Researcher: The target is holo-ACP synthase from Nevskia, possibly just one domain of it, and the binder is a nanobody.

Target sequence: MPAACSSACRQRLPRFARRWRRLARRLERAHLIHGIGTDLLRIERCEELYARQGERALSKLLMPEERAAVPQAKSIGYAIARAFAAKEAFVKALGTGFHGVSYQDVGALREAKQRPRLIFSAAMRARLEALGIVQAHLSFTDEAGMIIAFVVLECGDGSPASRKMPG

Starting nanobody: EVQLVESGGGLVQPGGSLRLSCAASGFTISNANVYWVRQAPGKGLEWVSEINYPDGSTKYPDSVKGRFTISRDNAKNTLYLQMNSLRPEDTAVYYCAKPSDSSSNQVLHYRGQGTLVTVSS

The predicted pose of the binder on its target:
């Protein structure tokens, strides 16, 4: 796969005004969307999976931090469903399909009264860095026994990776 | 401020062993996922070991499994990488790393300046 974060998608803006030049420079430094993914599934199916497989479902499907968070979830079925939907949405946003991506490479955490977020294995973080992906956004909604995950992956401005994080 | 300082790199012959250290400050090493990555000349980052929070489980890619061992000393807040049966393809700058702040959508990681390991005759 070619790198998804290419500057070729940005056109040079006209050079006719100082105000437009400042805007053009800001736009040229803006983050680009690498990809967007969504996934929809029924929570009941995840409850049925857990009923059949028990703790094996959790150990196979959830990253360690996700498993540790299960006791705080609305239900085990809900925890599995959120994790499944997030992982599938992420793979779609990544755009490479399921090639070389394990359910142990990406997860979702929801802390009380905070936004959900994606977490990644060390292997996946290295891959995301190689692709120039710098931010990953996650949102959920659920209704009528269904849950939807929505993932947006953003790439950076093309600057070389820094050893030191900002801030 | 999160800081990670790697040390212990050097020149070693094929088949040799080396132990890398990573002194961590600004966070408690036992409360985070921590890992080692490496970058060979002209190549991208490659993950080489991980110790997971909270269960302490470890993972390795096939290229180093059985040869490398990640560990930590919680009292010293230090991460280690024991490398045995070293091969020329293990030549790289090695970095210890942790994921960025958990309250952030950032996918980048903190890492130190790195320590060079050269495996050559």
């Amino acid at each position: 796969m070619p790198a998804a974060c290419s500057s070729a998608c940005r056109q040079r803006l006209p050079r006719f005004a100082r105000r437009w030049r400042r805007l053009a420079r800001r736009l040229e430094r803006a983050h680009l969307i690498h990809g967007i993914g969504t996934d929809l599934l029924r929570i009941e199916r995840c409850e049925e999976l857990y009923a059949r497989q028990g703790e094996r479902a959790l150990s196979k499907l959830l990253m360690p931090e996700e498993r540790a968070a299960v006791p705080q979830a609305k239900s085990i079925g809900y925890a599995i469903a959120r994790a499944f939907a997030a992982k599938e949405a992420f793979v779609k946003a990544l755009g490479t399909g399921f090639h070389g991506v394990s359910y142990q490479d990406v997860g979702a955490l929801r802390e009380a009264k905070q936004r959900p977020r994606l977490i990644f294995s060390a292997a996946m973080r290295a891959r995301l860095e190689a692709l120039g992906i710098v931010q990953a956004h996650l949102s959920f909604t659920d209704e009528a026994g269904m849950i939807i995950a929505f993932v947006v992956l953003e790439c950076g401005d093309g600057s070389p990776a820094s050893r030191k994080m900002p801030g | 401020e999160v800081q990670l300082v790697e040390s212990g790199g050097g020149l070693v012959q094929p088949g040799g062993s080396l132990r890398l250290s990573c002194a961590a400050s600004g966070f408690t090493i036992s409360n985070a996922n921590v890992y080692w990555v490496r970058q060979a000349p002209g190549k991208g980052l490659e993950w080489v070991s991980e110790i997971n929070y909270p269960d302490g489980s470890t993972k390795y890619p096939d290229s180093v499994k059985g040869r490398f061992t990640i560990s930590r000393d919680n009292a010293k807040n230090t991460l280690y990488l024991q490398m045995n049966s070293l091969r020329p393809e293990d030549t790289a700058v090695y970095y210890c790393a942790k994921p960025s702040d958990s309250s952030s959508n950032q996918v980048l990681h903190y890492r130190g300046q790195g320590t060079l390991v050269t495996v050559s005759s």

Where on the target does it sit?

Modeller: Across two helical patches, one around Pro64 and Glu65 and another from Ala122 to Glu129, and along the strand from Val134 to His137. Numbering is sequential along each chain, not by an antibody scheme. All structures and binding outcomes here are computed rather than measured.

Researcher: Take the start as our reference, meaning the best design so far. Does binding rise after N52V+D55I?

Modeller: No, predicted binding falls sharply. In the reference, CDR2 residues Asn52 and Asp55 lie against the target's Pro64, and Asp55 forms a salt bridge with its Arg67. The mutant cannot be placed reliably. Losing polar groups may be responsible, but the two mutations' effects cannot be separated.

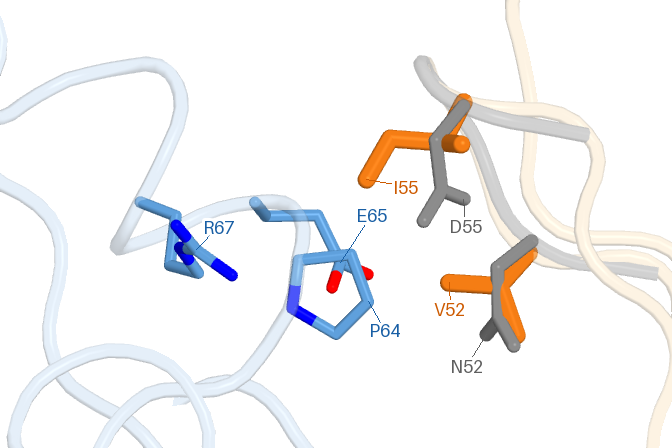
N52V+D55I beside target Pro64, Glu65 and Arg67, with old side chains gray, new ones orange and target residues blue. The close-ups each come from a single predicted structure, whose polar contacts are dashed; the text goes by what most predictions agree on, which may be fewer bonds.

Researcher: Is complex formation favoured or disfavoured by V107H?

Modeller: Strongly disfavoured, in the prediction. Val107 in CDR3 nestles among target residues including Phe120, Leu128, Ile133 and Val134, while its backbone hydrogen-bonds to target Arg125 and Val134. With histidine, no dependable binding position emerges. A larger, polar ring probably suits this mostly hydrophobic spot poorly.

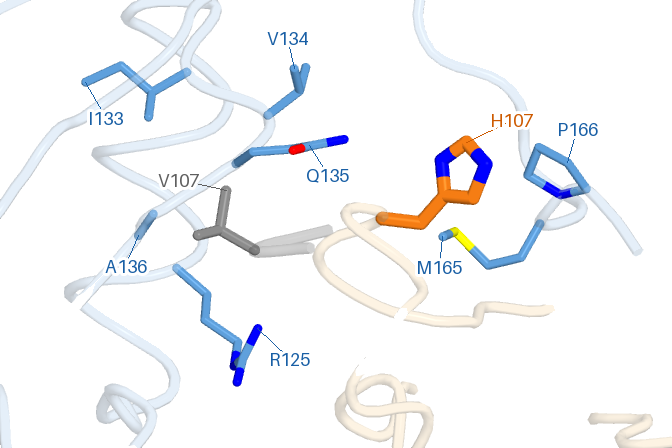
V107H overlaid on the reference pose, near target Arg125 and Ile133 through Ala136.

Researcher: Would N33V likely compromise the binder's hold?

Modeller: Yes, the predicted hold is far weaker. Asn33 in CDR1 hydrogen-bonds to the target's Glu65, which valine's side chain cannot do. The mutant's placement is uncertain, but depriving that carboxylate of a partner is a plausible cost.

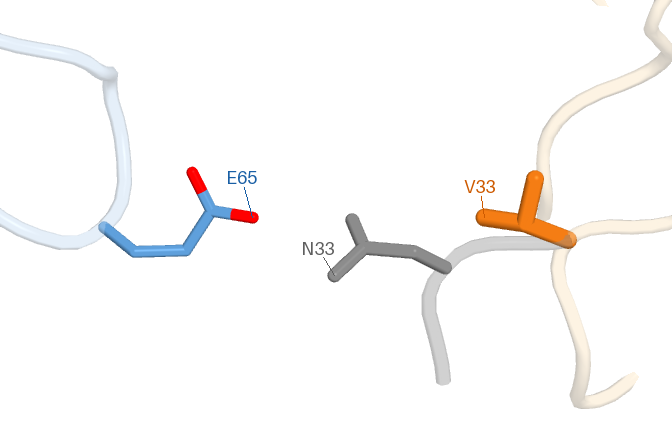
N33V beside target Glu65.

Researcher: Does binding rise after E50D?

Modeller: No, it is predicted to drop steeply. Glu50 in CDR2 rests against the target's Ala122 and hydrogen-bonds to its backbone. Aspartate keeps the charge but is one carbon shorter, so it may not reach, though there is no trustworthy mutant pose to confirm that.

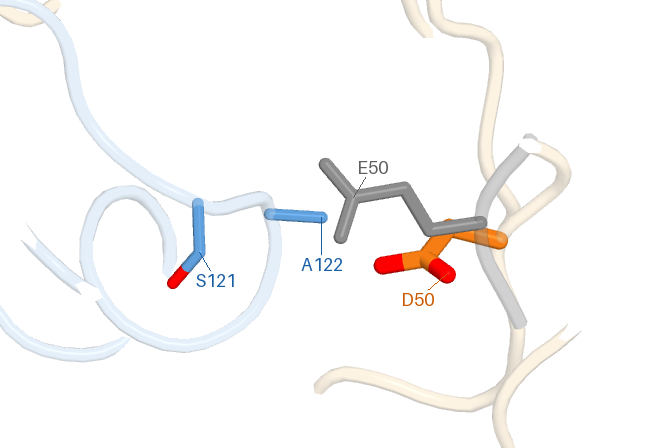
E50D beside target Ser121 and Ala122.

Researcher: Does P54I favour or disfavour the complex?

Modeller: It favours the modelled complex, and this mutant becomes the reference. Ile54 in CDR2 meets the same target residues as proline: Pro64, Glu65 and Ala68. Binder Asn52 gains a hydrogen bond to Glu65, while binder Val107 loses contact with target Phe120. Isoleucine may fit this helix better, or removing proline may let the loop adjust.

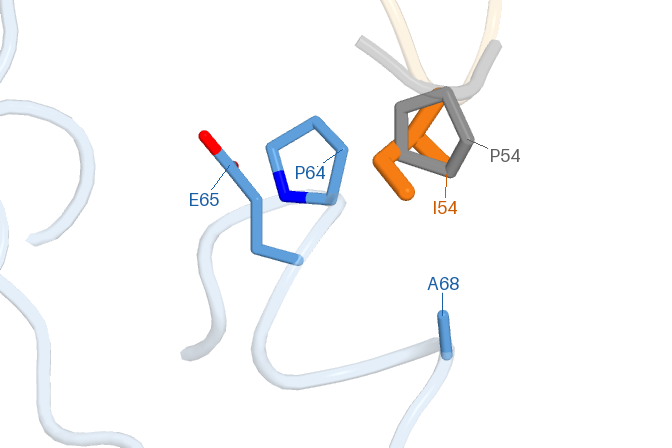
P54I with target Pro64, Glu65 and Ala68.

Researcher: Would I54F likely loosen the hold?

Modeller: Yes, a large loss is predicted. Phenylalanine still touches target Glu65 and Ala68 but misses Pro64. In CDR3, Ser102 loses its backbone hydrogen bond to target Arg117, although Leu108 and Tyr110 gain contacts with target Met165 and Pro166. The ring may be too bulky to sit as isoleucine does.

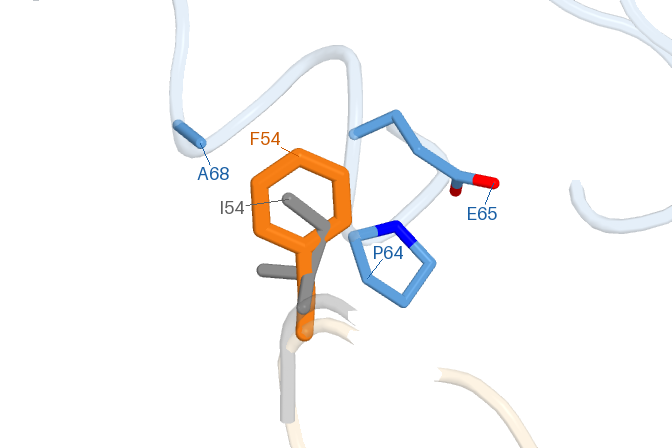
I54F with target Pro64, Glu65 and Ala68.

Researcher: Does binding go up with I54T+D55W?

Modeller: No, computed binding falls a long way, and the binder finds no convincing position. Threonine puts a smaller, polar group where Ile54 meets the target helix, and tryptophan adds bulk where Asp55 touches target Pro64. Either could be at fault.

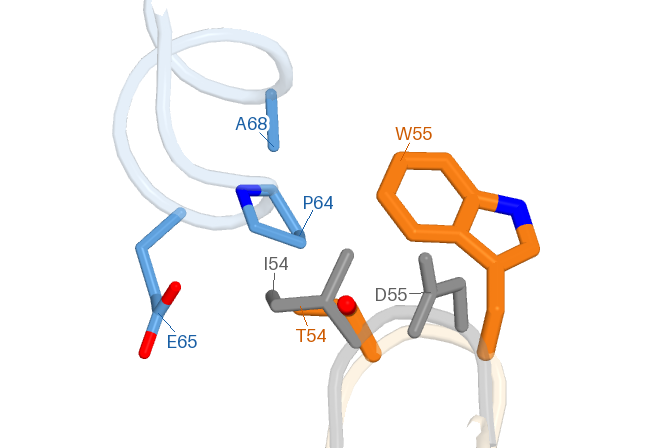
I54T+D55W overlaid on the reference pose, with target Pro64, Glu65 and Ala68.

Researcher: Is complex formation favoured or disfavoured by A32S+S100P?

Modeller: Favoured, by prediction, so both mutations join the reference. Position 32 in CDR1 has no consistent target contact either way, and position 100 in CDR3 only grazes target Arg125. Binder Val107 even loses contact with target Ala136, and binder His109 its hydrogen bond to target Glu129. The contacts don't explain the gain. Proline might stiffen CDR3, but neither mutation is tested alone.

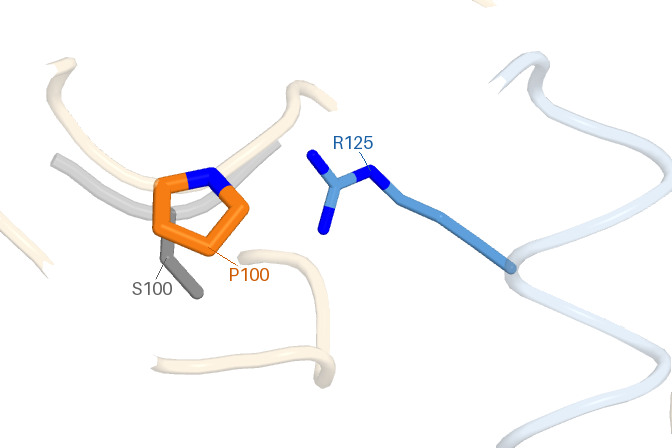
S100P beside target Arg125.

Researcher: Would V107Y likely compromise the hold?

Modeller: Yes, it is expected to weaken. Tyrosine reaches target Phe120 and Ala136, but gives up Leu128 and the backbone hydrogen bond to Arg125. It still hydrogen-bonds to target Val134, though no longer backbone to backbone. Binder Asn105 also loses its contacts with target His137. As with histidine, a ring may push CDR3 out of line with the strand.

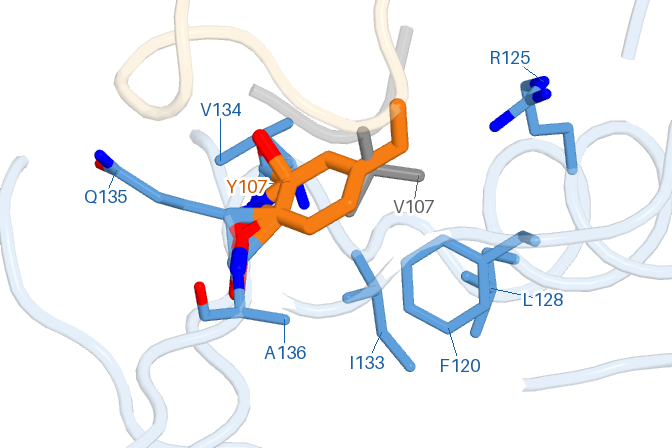
V107Y among target Phe120, Arg125, Leu128 and Ile133 through Ala136.

Researcher: Does binding rise after Y35W?

Modeller: No, predicted binding stays about flat, and the reference keeps Tyr35. Either ring at this CDR1 position lies against target Ala122. Tryptophan also reaches target Arg125, but binder Pro99 loses its own contact there, so the changes may cancel.

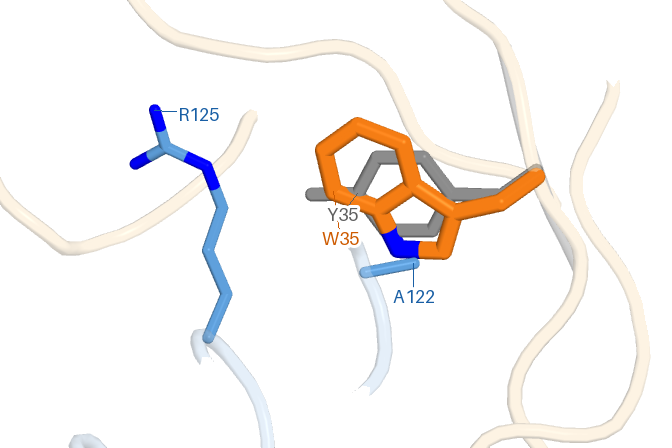
Y35W with target Ala122 and Arg125.

Researcher: Is the complex favoured or disfavoured by S103G+Q106S?

Modeller: Neither; its predicted formation is essentially unaffected, so the reference stands. In CDR3, position 103 only brushes target Gln114 and Arg117 before and after. Ser106 replaces glutamine's faint contacts with a backbone hydrogen bond to target Arg125, while binder Ser102 loses one to Arg117, perhaps an even trade.

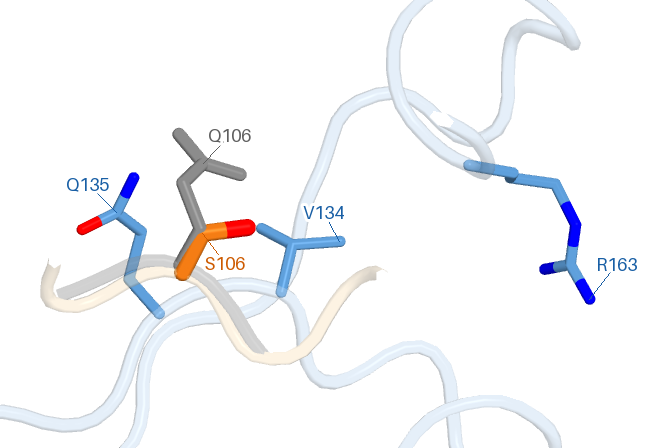
Q106S near target Val134, Gln135 and Arg163.

Researcher: Would H109G likely compromise the hold?

Modeller: Unlikely; the hold is predicted to tighten, making this the new reference. His109 in CDR3 now only skims target Glu129, and glycine makes no lasting contact. Binder Pro99 also loses contact with target Arg125, so the contacts offer no explanation. Glycine may relieve crowding or allow an easier backbone shape.

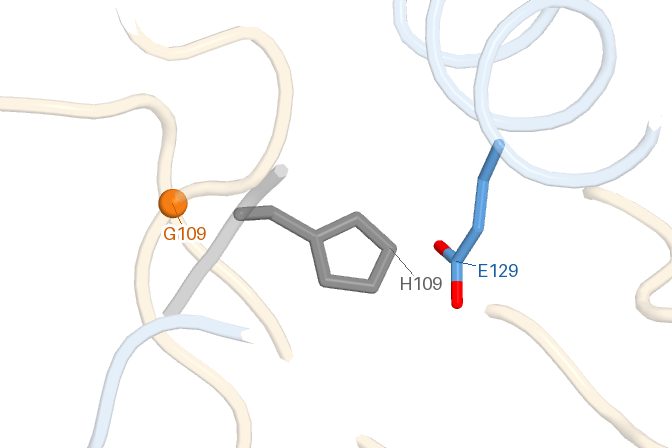
H109G beside target Glu129.

Researcher: Does binding increase with Y110F?

Modeller: No, it stays roughly level in the prediction, and Tyr110 is retained. This CDR3 tyrosine has only a glancing contact with target Gly167, and phenylalanine has no stable one. The hydroxyl seems to contribute little.

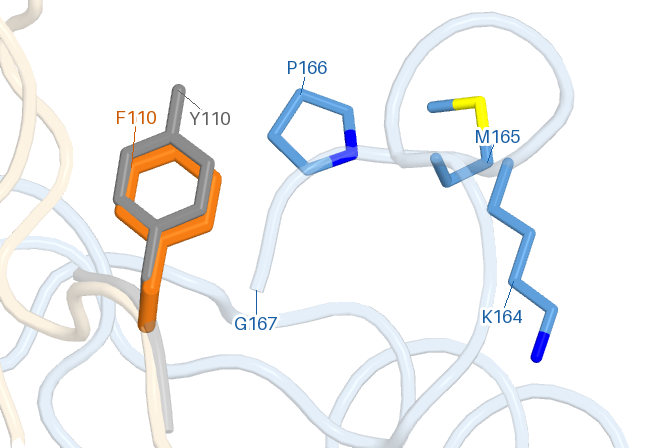
Y110F near target Lys164, Met165, Pro166 and Gly167.

Researcher: Is complex formation favoured or disfavoured by Y53D?

Modeller: Disfavoured, as modelled. Tyr53 in CDR2 hardly touches target Glu65, but aspartate puts a negative charge close to that carboxylate. Binder Ile54 also loses contact with target Ala68. Repulsion probably nudges the loop away.

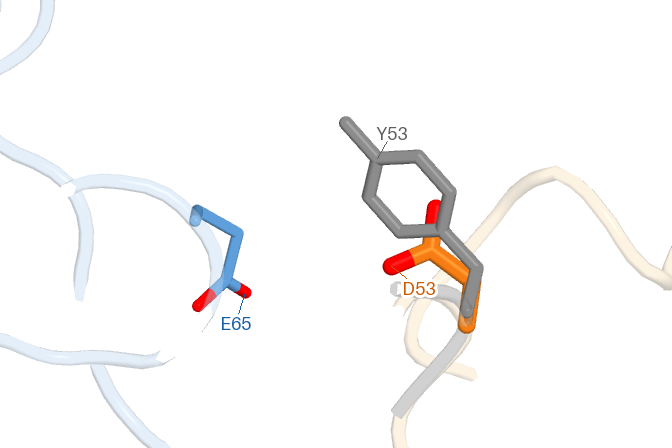
Y53D beside target Glu65.

Researcher: Would Y35M+I54V likely weaken the hold?

Modeller: Yes, the expected loss is large. Met35 keeps the contact with target Ala122. Val54 touches target Pro64 and Glu65 but no longer Ala68, while binder Tyr53 settles against Glu65. Valine's shorter reach, the missing ring at position 35, or both could be responsible.

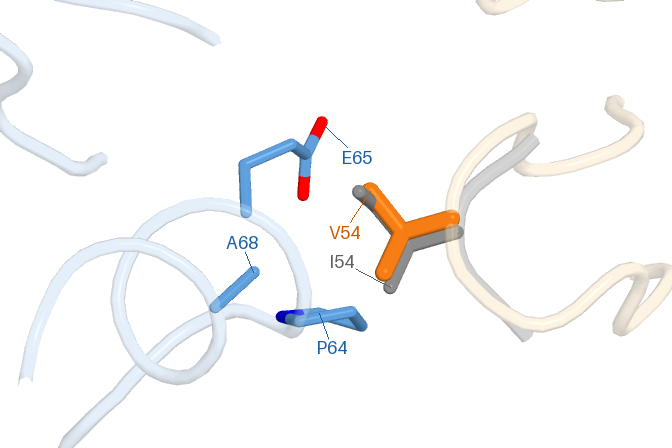
I54V with target Pro64, Glu65 and Ala68.

Researcher: Which design is best overall?

Modeller: The one carrying A32S+P54I+S100P+H109G, which is predicted to bind far better than the start.

Its sequence: EVQLVESGGGLVQPGGSLRLSCAASGFTISNSNVYWVRQAPGKGLEWVSEINYIDGSTKYPDSVKGRFTISRDNAKNTLYLQMNSLRPEDTAVYYCAKPPDSSSNQVLGYRGQGTLVTVSS

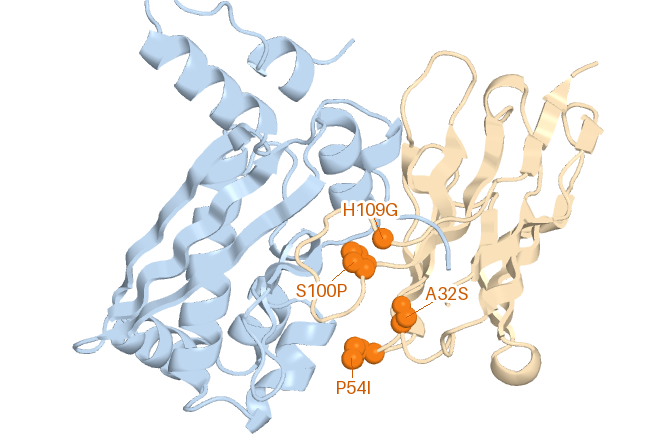
The whole final complex, with the target pale blue, the binder pale orange and side chains that differ from the start as orange spheres.

Researcher: So what does this target want from a binder?

Modeller: Around target Pro64, Glu65 and Ala68, the predictions favour hydrogen-bond donors for Glu65, supplied by binder Asn33 and Asn52, and a medium-sized hydrophobic side chain, Ile54, spanning all three.

At target Ala122, they favour the full reach of binder Glu50 and accept tyrosine or tryptophan at position 35. The binder's framework contributes along that helix too, with Trp47 against target Ala122 and Ala123, and Arg111 forming a salt bridge with target Glu129.

Along the strand, they favour backbone pairing of binder Asn105 and Val107 with target Ala136 and Val134, with a compact hydrophobic side chain at 107. They also prefer binder Gly109, and Ser32 together with Pro100, possibly for loop shape.

They argue against rings like phenylalanine at binder position 54 or histidine and tyrosine at 107, a negative charge at 53, a shorter acid at 50, valine at 33, and making 52 and 55 hydrophobic together.